Variants of a minibinder against a Variovorax DUF3135 protein

The starting design was a 64-residue, three-helix minibinder set against a DUF3135 domain-containing protein from Variovorax. All structures and binding effects described here were computed rather than measured, so they may be mistaken.

Target sequence: MAQRAPLGGLKPMLDLDHPQSRHVLEAARIEDLIRKQLLAWRDDAAAEAVARAQVLQVLLPQLDALNAAHFGASKKIARTLDALRRAMQGDSADAAWRAFLVLDGPGDNFGTWGI

Starting binder: MSLFRRALPLVKKNLPELTDLEAAKIIFAVKKQVVKEYGEGFTKKQFLDKLRSVIPMVRAYLDQ

This is the structural model for those sequences.
């Protein structure tokens, strides 16, 4: 039977056991959901209430929990999440998008969650 | 967009049989090598060049 070789066979060459891999992936997935809500709001003002509810009531609390449980309750992460929370409480999709871009990080490093 | 989030589709495109978690593990393994070689201030080019060199090794391993 031909099954895919287990990835663990690469361990002599690649350290595949970084404990944060799962948690950074989870953060990235939640951020993708936030991005989709913010793009929807930016592209259609009628999406404001749904975007605000999803981001403030569901998605940001998940990132708060992830920070506390697996990122040592990082104050840098917390400040970035709080900035987005404050922008989401306002009425400007552009301000929310700009706060999100700080959370998403610049493209030249691993960003807020990548340590 | 962070390098992690840019790297994930690159890995999955070239190694489509991997789960997202397996791809993430490769990305972090590459980051560790890049940090060791260049320091925490490594550039996007340094990371992507290393990732592009690692992906064929993983491809060859999976294809044996």
């Amino acid at each position: 039977m031909a099954q895919r070789a287990p990835l663990g066979g690469l361990k002599p060459m690649l350290d595949l056991d970084h404990p944060q891999s799962r948690h950074v992936l989870e953060a990235a997935r939640i951020e993708d959901l936030i991005r989709k809500q913010l793009l929807a709001w930016r592209d259609d003002a009628a999406a404001e209430a749904v975007a605000r509810a999803q981001v403030l009531q569901v998605l940001l609390p998940q990132l708060d929990a992830l920070n506390a449980a697996h990122f040592g309750a990082s104050k840098k992460i917390a400040r970035t999440l709080d900035a987005l929370r404050r922008a989401m409480q306002g009425d400007s999709a552009d301000a929310a998008w700009r706060a999100f871009l700080v959370l998403d990080g610049p493209g030249d490093n691993f960003g807020t969650w990548g340590i | 967009m962070s390098l992690f989030r840019r790297a994930l589709p690159l890995v999955k495109k070239n190694l489509p049989e991997l789960t997202d978690l397996e791809a993430a593990k490769i990305i972090f393994a590459v980051k560790k090598q890049v940090v060791k070689e260049y320091g925490e201030g490594f550039t996007k080019k340094q990371f992507l060049d290393k990732l592009r060199s690692v992906i064929p090794m993983v491809r060859a391993y999976l294809d044996q």

The binder's N-terminus and first helix lay between the target's helical stretch from Val24 to Arg35 and its segment from Asp104 to Phe110. The second helix ran across both regions and, with the third, met the target's N-terminal residues. Each design was built on and compared with the reference, meaning the best design so far, initially the starting one.

The first design had histidine in place of Arg5 and proline in place of Ile26. Arg5 had touched target Ala28 and formed salt bridges with target Glu31, Asp32 and Asp104, close to the like-charged Arg35, while Ile26 had rested on target Leu7. Predicted affinity decreased sharply, and no reliable complex emerged. Proline probably disturbed the second helix, and mostly neutral histidine would replace salt bridges poorly, but their effects could not be separated.

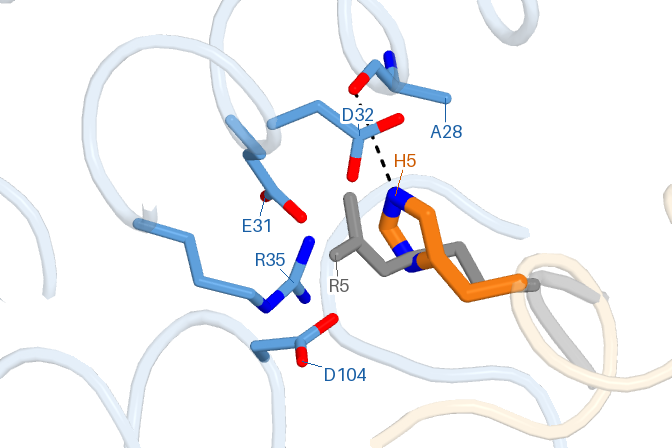
Histidine (orange) in place of Arg5 (gray), with target Glu31, Asp32 and Asp104 in blue. These views use one predicted model apiece and draw its polar contacts as dashes; some don't hold up in repeat predictions, and the text doesn't count them.

Next came glutamate in place of Leu62, which had leaned on target Arg4. This design was predicted to bind more weakly. Glu62 formed a salt bridge with that arginine, but binder Tyr61 lost contact with target Pro6. The new charge pair may not have repaid the cost of shedding water and disturbing nearby packing.

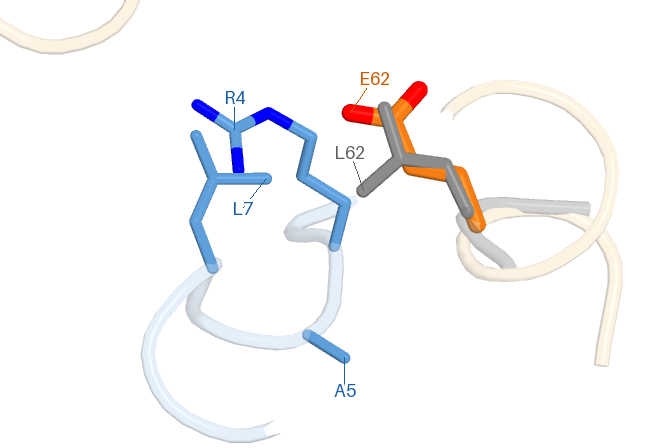
Glutamate in place of Leu62, with target Arg4, Ala5 and Leu7.

Aspartate went in place of Glu22, which had paired with target Arg4 and touched target Leu7. Predicted affinity stayed about the same, and the reference was retained. The shorter acid still reached Leu7 but lost the salt bridge, suggesting that this bridge was dispensable, or was offset by new contacts with target Gly107.

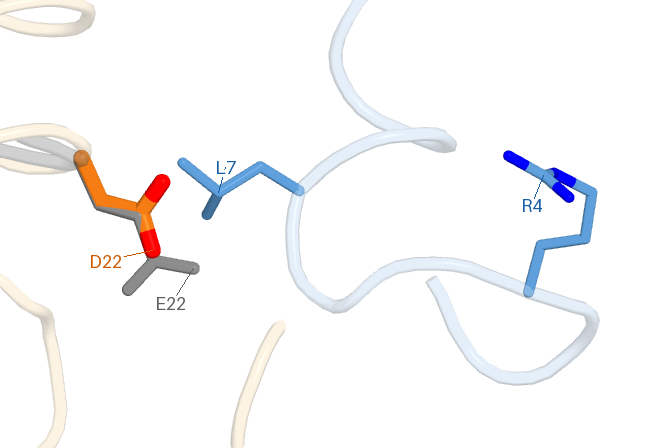
Aspartate in place of Glu22, beside target Arg4 and Leu7.

Leucine was then tried in place of Arg5, the partner of three target acids. The modelled interaction got weaker. Leu5 kept only the contact with target Ala28, so a hydrocarbon side chain was apparently a poor substitute for positive charge at this acidic patch.

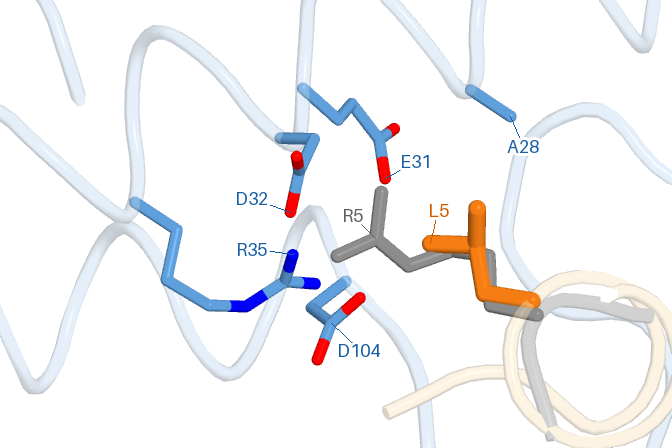
Leucine in place of Arg5, with target Ala28, Glu31, Asp32 and Asp104.

Another design combined valine in place of Leu21, which had touched target Ser21 and Arg22, with threonine in place of Phe42, which had touched target Phe110. It roughly matched the reference in silico and was not carried forward. Val21 shifted to target Leu25, and Thr42 still reached Phe110. Both sites seemed to tolerate smaller residues, at least together.

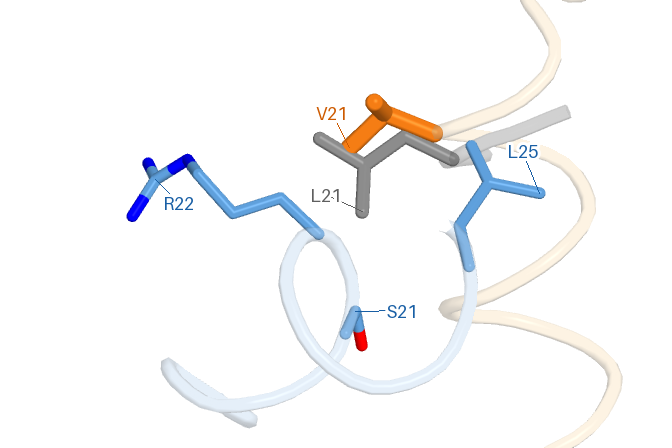
Valine in place of Leu21, near target Ser21, Arg22 and Leu25.

Threonine in place of Ser2 came with glycine in place of Leu62. Ser2 had shared a backbone hydrogen bond with target Asp104 and touched target Phe110, while Leu62 had met target Arg4. Predicted affinity decreased. Thr2 lay against target Gly105 and Pro106 without that bond, and Gly62 found no lasting partner. Either mutation could have been responsible, with glycine perhaps also loosening the end of its helix.

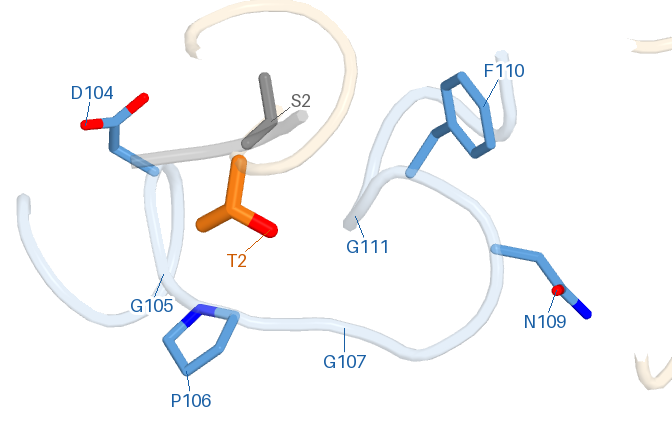
Threonine in place of Ser2, with target Asp104, Gly105, Pro106 and Phe110.

The next pair was aspartate in place of Leu3 and methionine in place of Arg5. Leu3 had lain against target Asn109 and Phe110, with a backbone hydrogen bond to the former, and Arg5 had engaged the acidic patch. The design underperformed in silico. Asp3 only grazed target Pro106 and Gly107, while Met5 touched target Ala28 and Asp32 without salt bridges. Losing the charge probably hurt again, though the lost leucine packing may have contributed.

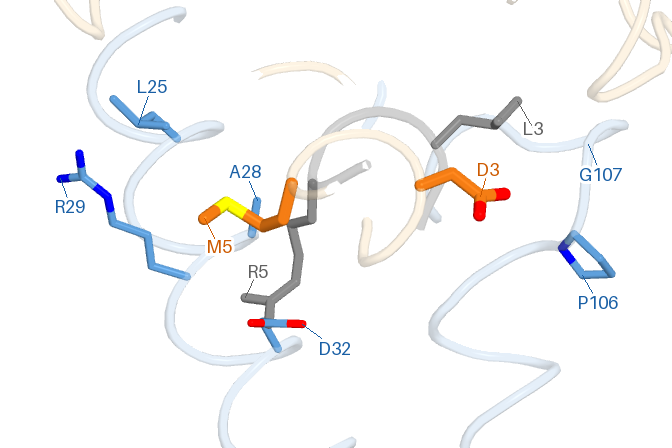
Methionine in place of Arg5 and aspartate in place of Leu3, with the old binder overlaid on the new pose near target Ala28, Asp32, Pro106 and Gly107.

Tryptophan in place of Phe4 was paired with arginine in place of Lys32. Phe4 had nestled among target Val24, Leu25, Ala28 and Phe110, and Lys32 had formed a salt bridge with target Asp15. The result was predicted to bind more weakly. Arg32 kept the bridge and added a hydrogen bond to target His18, but Trp4 lost Val24, and binder Phe28 lost Phe110. The larger ring may have crowded this hydrophobic cluster, although it was not tested alone.

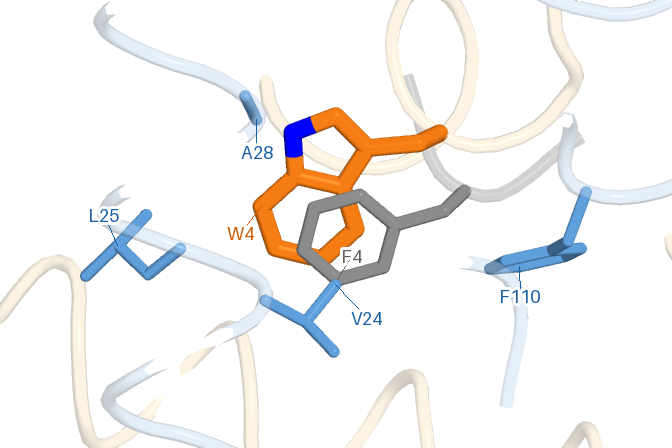
Tryptophan in place of Phe4, among target Val24, Leu25, Ala28 and Phe110.

A further design had tryptophan in place of Arg5, at the acidic patch, and threonine in place of Tyr61. The tyrosine had covered target Ala5, Pro6, Gly9 and Leu10, hydrogen bonding to the backbones of Pro6 and Gly9. The modelled interaction weakened. Trp5 lay against target Ala28, Arg29 and Asp32, and Thr61 reached only Leu10. Lost charge pairing and reduced coverage were both plausible causes.

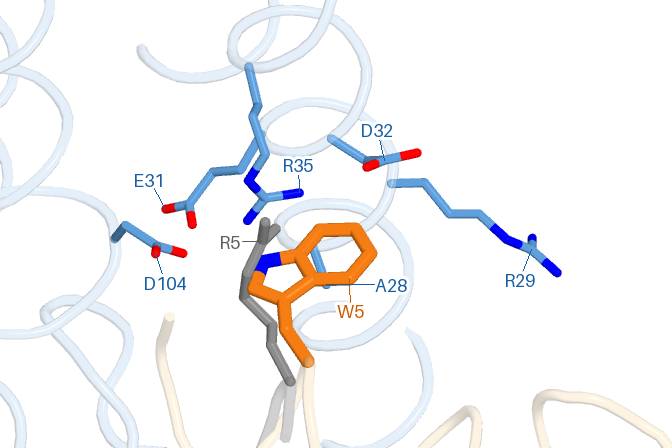
Tryptophan in place of Arg5, with target Ala28, Arg29 and Asp32.

Arginine was tried in place of Glu22, the neighbour of target Arg4 and Leu7. Predicted affinity fell steeply, and the binder could not be placed with confidence. Since aspartate had lost the salt bridge at no evident cost, repulsion from Arg4 or the added bulk seemed a likelier cause than the missing bridge.

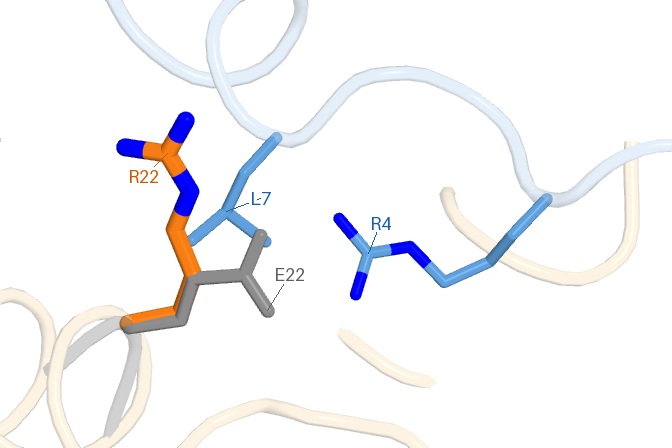
Arginine in place of Glu22, overlaid on the reference pose beside target Arg4 and Leu7.

Isoleucine in place of Lys25 and arginine in place of Ile26 changed residues that had touched target Leu16 and Leu7, respectively. This design was predicted to bind far more weakly, with no dependable bound arrangement. Putting a charge against Leu7 may have been costly, but there were no trustworthy contacts to show which mutation mattered.

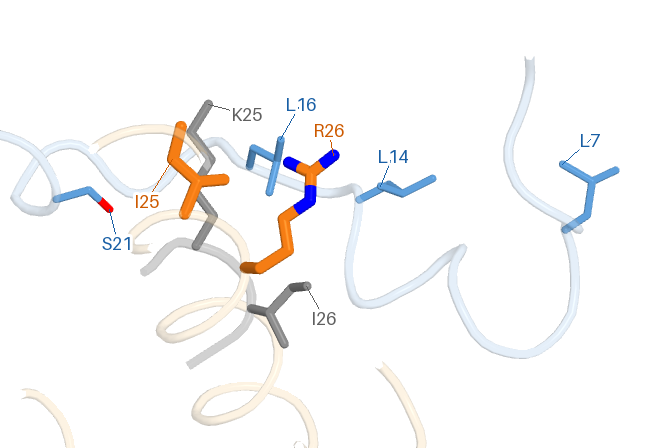
Isoleucine in place of Lys25 and arginine in place of Ile26, with target Leu7, Leu14 and Leu16.

Tyrosine went in place of Ile27, which had touched target Phe110, together with leucine in place of Val58, which had touched target Leu10. The pair underperformed in silico. Leu58 added contact with target Leu14, whereas Tyr27 left Phe110 and merely brushed target Ile115. Binder Leu3 also lost its hold on target Asn109, so rearrangement around that loop may have outweighed the extra packing.

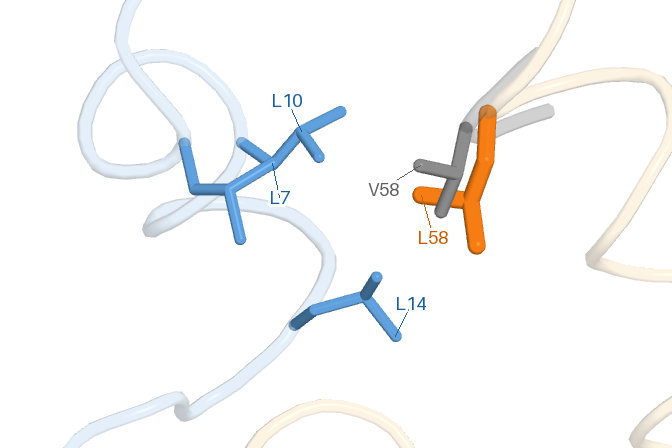
Leucine in place of Val58, near target Leu7, Leu10 and Leu14.

Isoleucine was tested in place of Val54, which had rested on target Leu14. The modelled interaction was essentially unchanged, and the starting design remained the reference. Ile54 met the same leucine, so its extra carbon apparently added little.

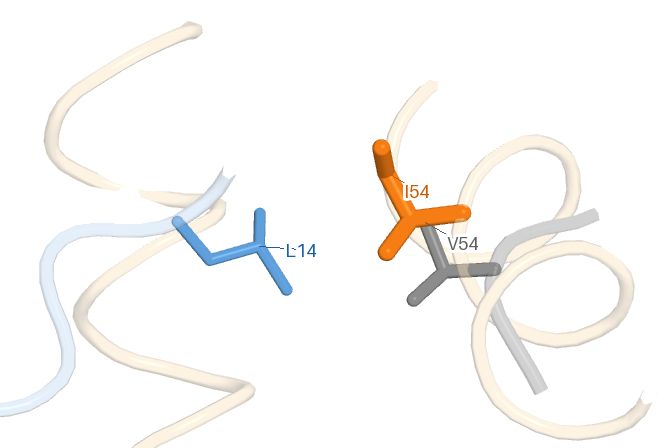
Isoleucine in place of Val54, beside target Leu14.

Lysine then went in place of Arg5, which had bridged to target Glu31, Asp32 and Asp104. Predicted affinity increased greatly, and this design became the reference. Lys5 gave up Asp32 but kept the other bridges and the contact with target Ala28, while also lying against Glu31 and hydrogen bonding to the backbone of Asp104. Unlike the earlier replacements it preserved a full positive charge, and its compact ammonium group probably fitted the site better than arginine's broad guanidinium.

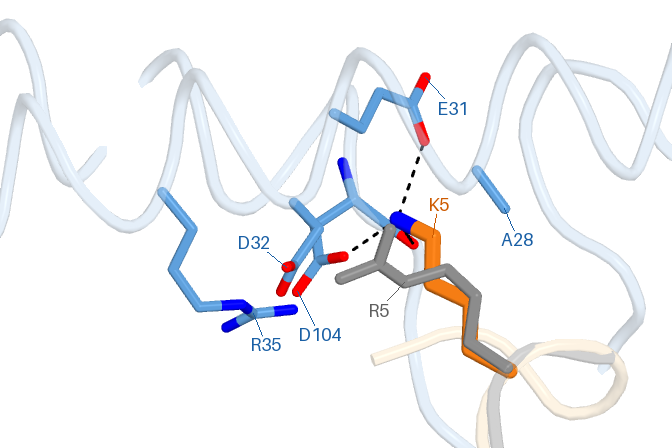
Lysine in place of Arg5, with target Glu31, Asp32, Arg35 and Asp104.

On that background came glutamine in place of Arg6, which had touched target Gly107, and phenylalanine in place of Tyr61, which had covered target Ala5, Pro6, Gly9 and Leu10. The design was predicted to bind more tightly and became the reference. Gln6 hydrogen bonded to the backbone of Gly107, which binder Leu3 now also touched. Phe61 kept the ring's packing without the hydroxyl's hydrogen bonds, suggesting that those were not essential. Either mutation, or both, could have supplied the gain.

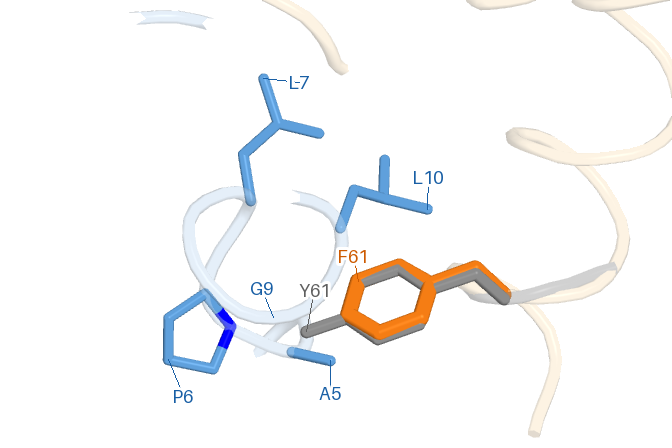
Phenylalanine in place of Tyr61, against target Ala5, Pro6, Gly9 and Leu10.

Proline was tried in place of Phe4, whose ring had met target Val24, Leu25, Ala28 and Phe110. The modelled interaction got much weaker. Pro4 retained only Phe110, while binder Lys5 lost its hydrogen bond to the backbone of target Asp104 and binder Asp20 lost its salt bridge with target Arg29. Removing the ring probably left a hydrophobic gap, and proline may also have reshaped the start of the helix.

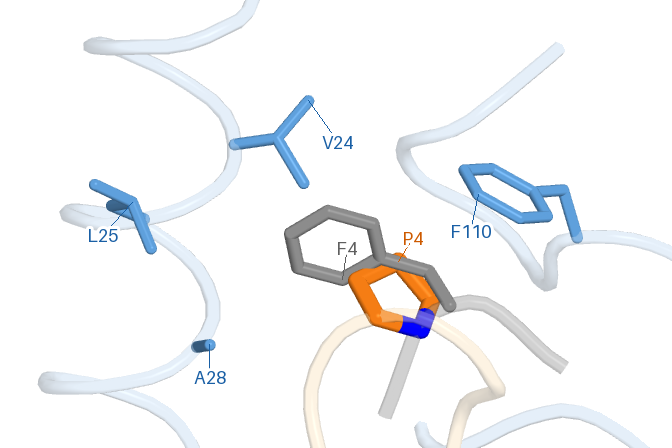
Proline in place of Phe4, with target Val24, Leu25, Ala28 and Phe110.

The best design overall carried lysine in place of Arg5, glutamine in place of Arg6 and phenylalanine in place of Tyr61. It far outperformed the starting design in silico, with a confidently predicted interface.

Final binder: MSLFKQALPLVKKNLPELTDLEAAKIIFAVKKQVVKEYGEGFTKKQFLDKLRSVIPMVRAFLDQ

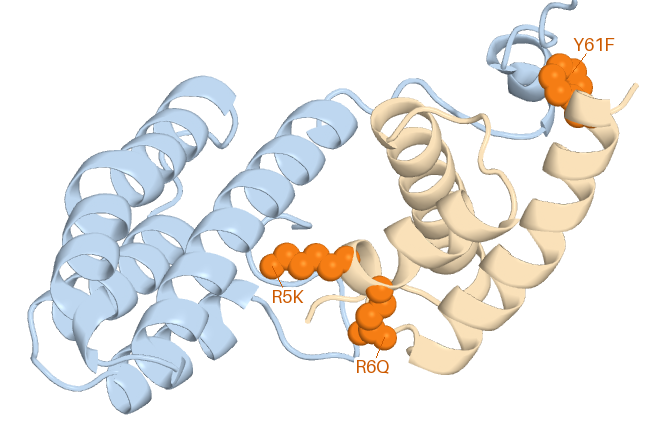
The whole final complex, with the target pale blue, the binder pale orange and the mutated side chains as orange spheres.

The predictions favored a positive charge at binder position 5, especially lysine, facing target Glu31 and Asp104, beside a phenylalanine at position 4 spanning target Val24, Leu25, Ala28 and Phe110. On the less direct evidence of paired mutations, they also favored aliphatic residues at binder positions 3 and 27 against target Phe110 and at 26 against target Leu7, along with glutamine at 6 and an aromatic ring at 61. Positions 21, 42 and 54 tolerated the replacements tried, and position 22 accepted either acid. The predictions argued against uncharged residues at 5, proline at 4, arginine at 22 and glutamate at 62, and more tentatively against proline or arginine at 26 and bulkier side chains at 4 and 27.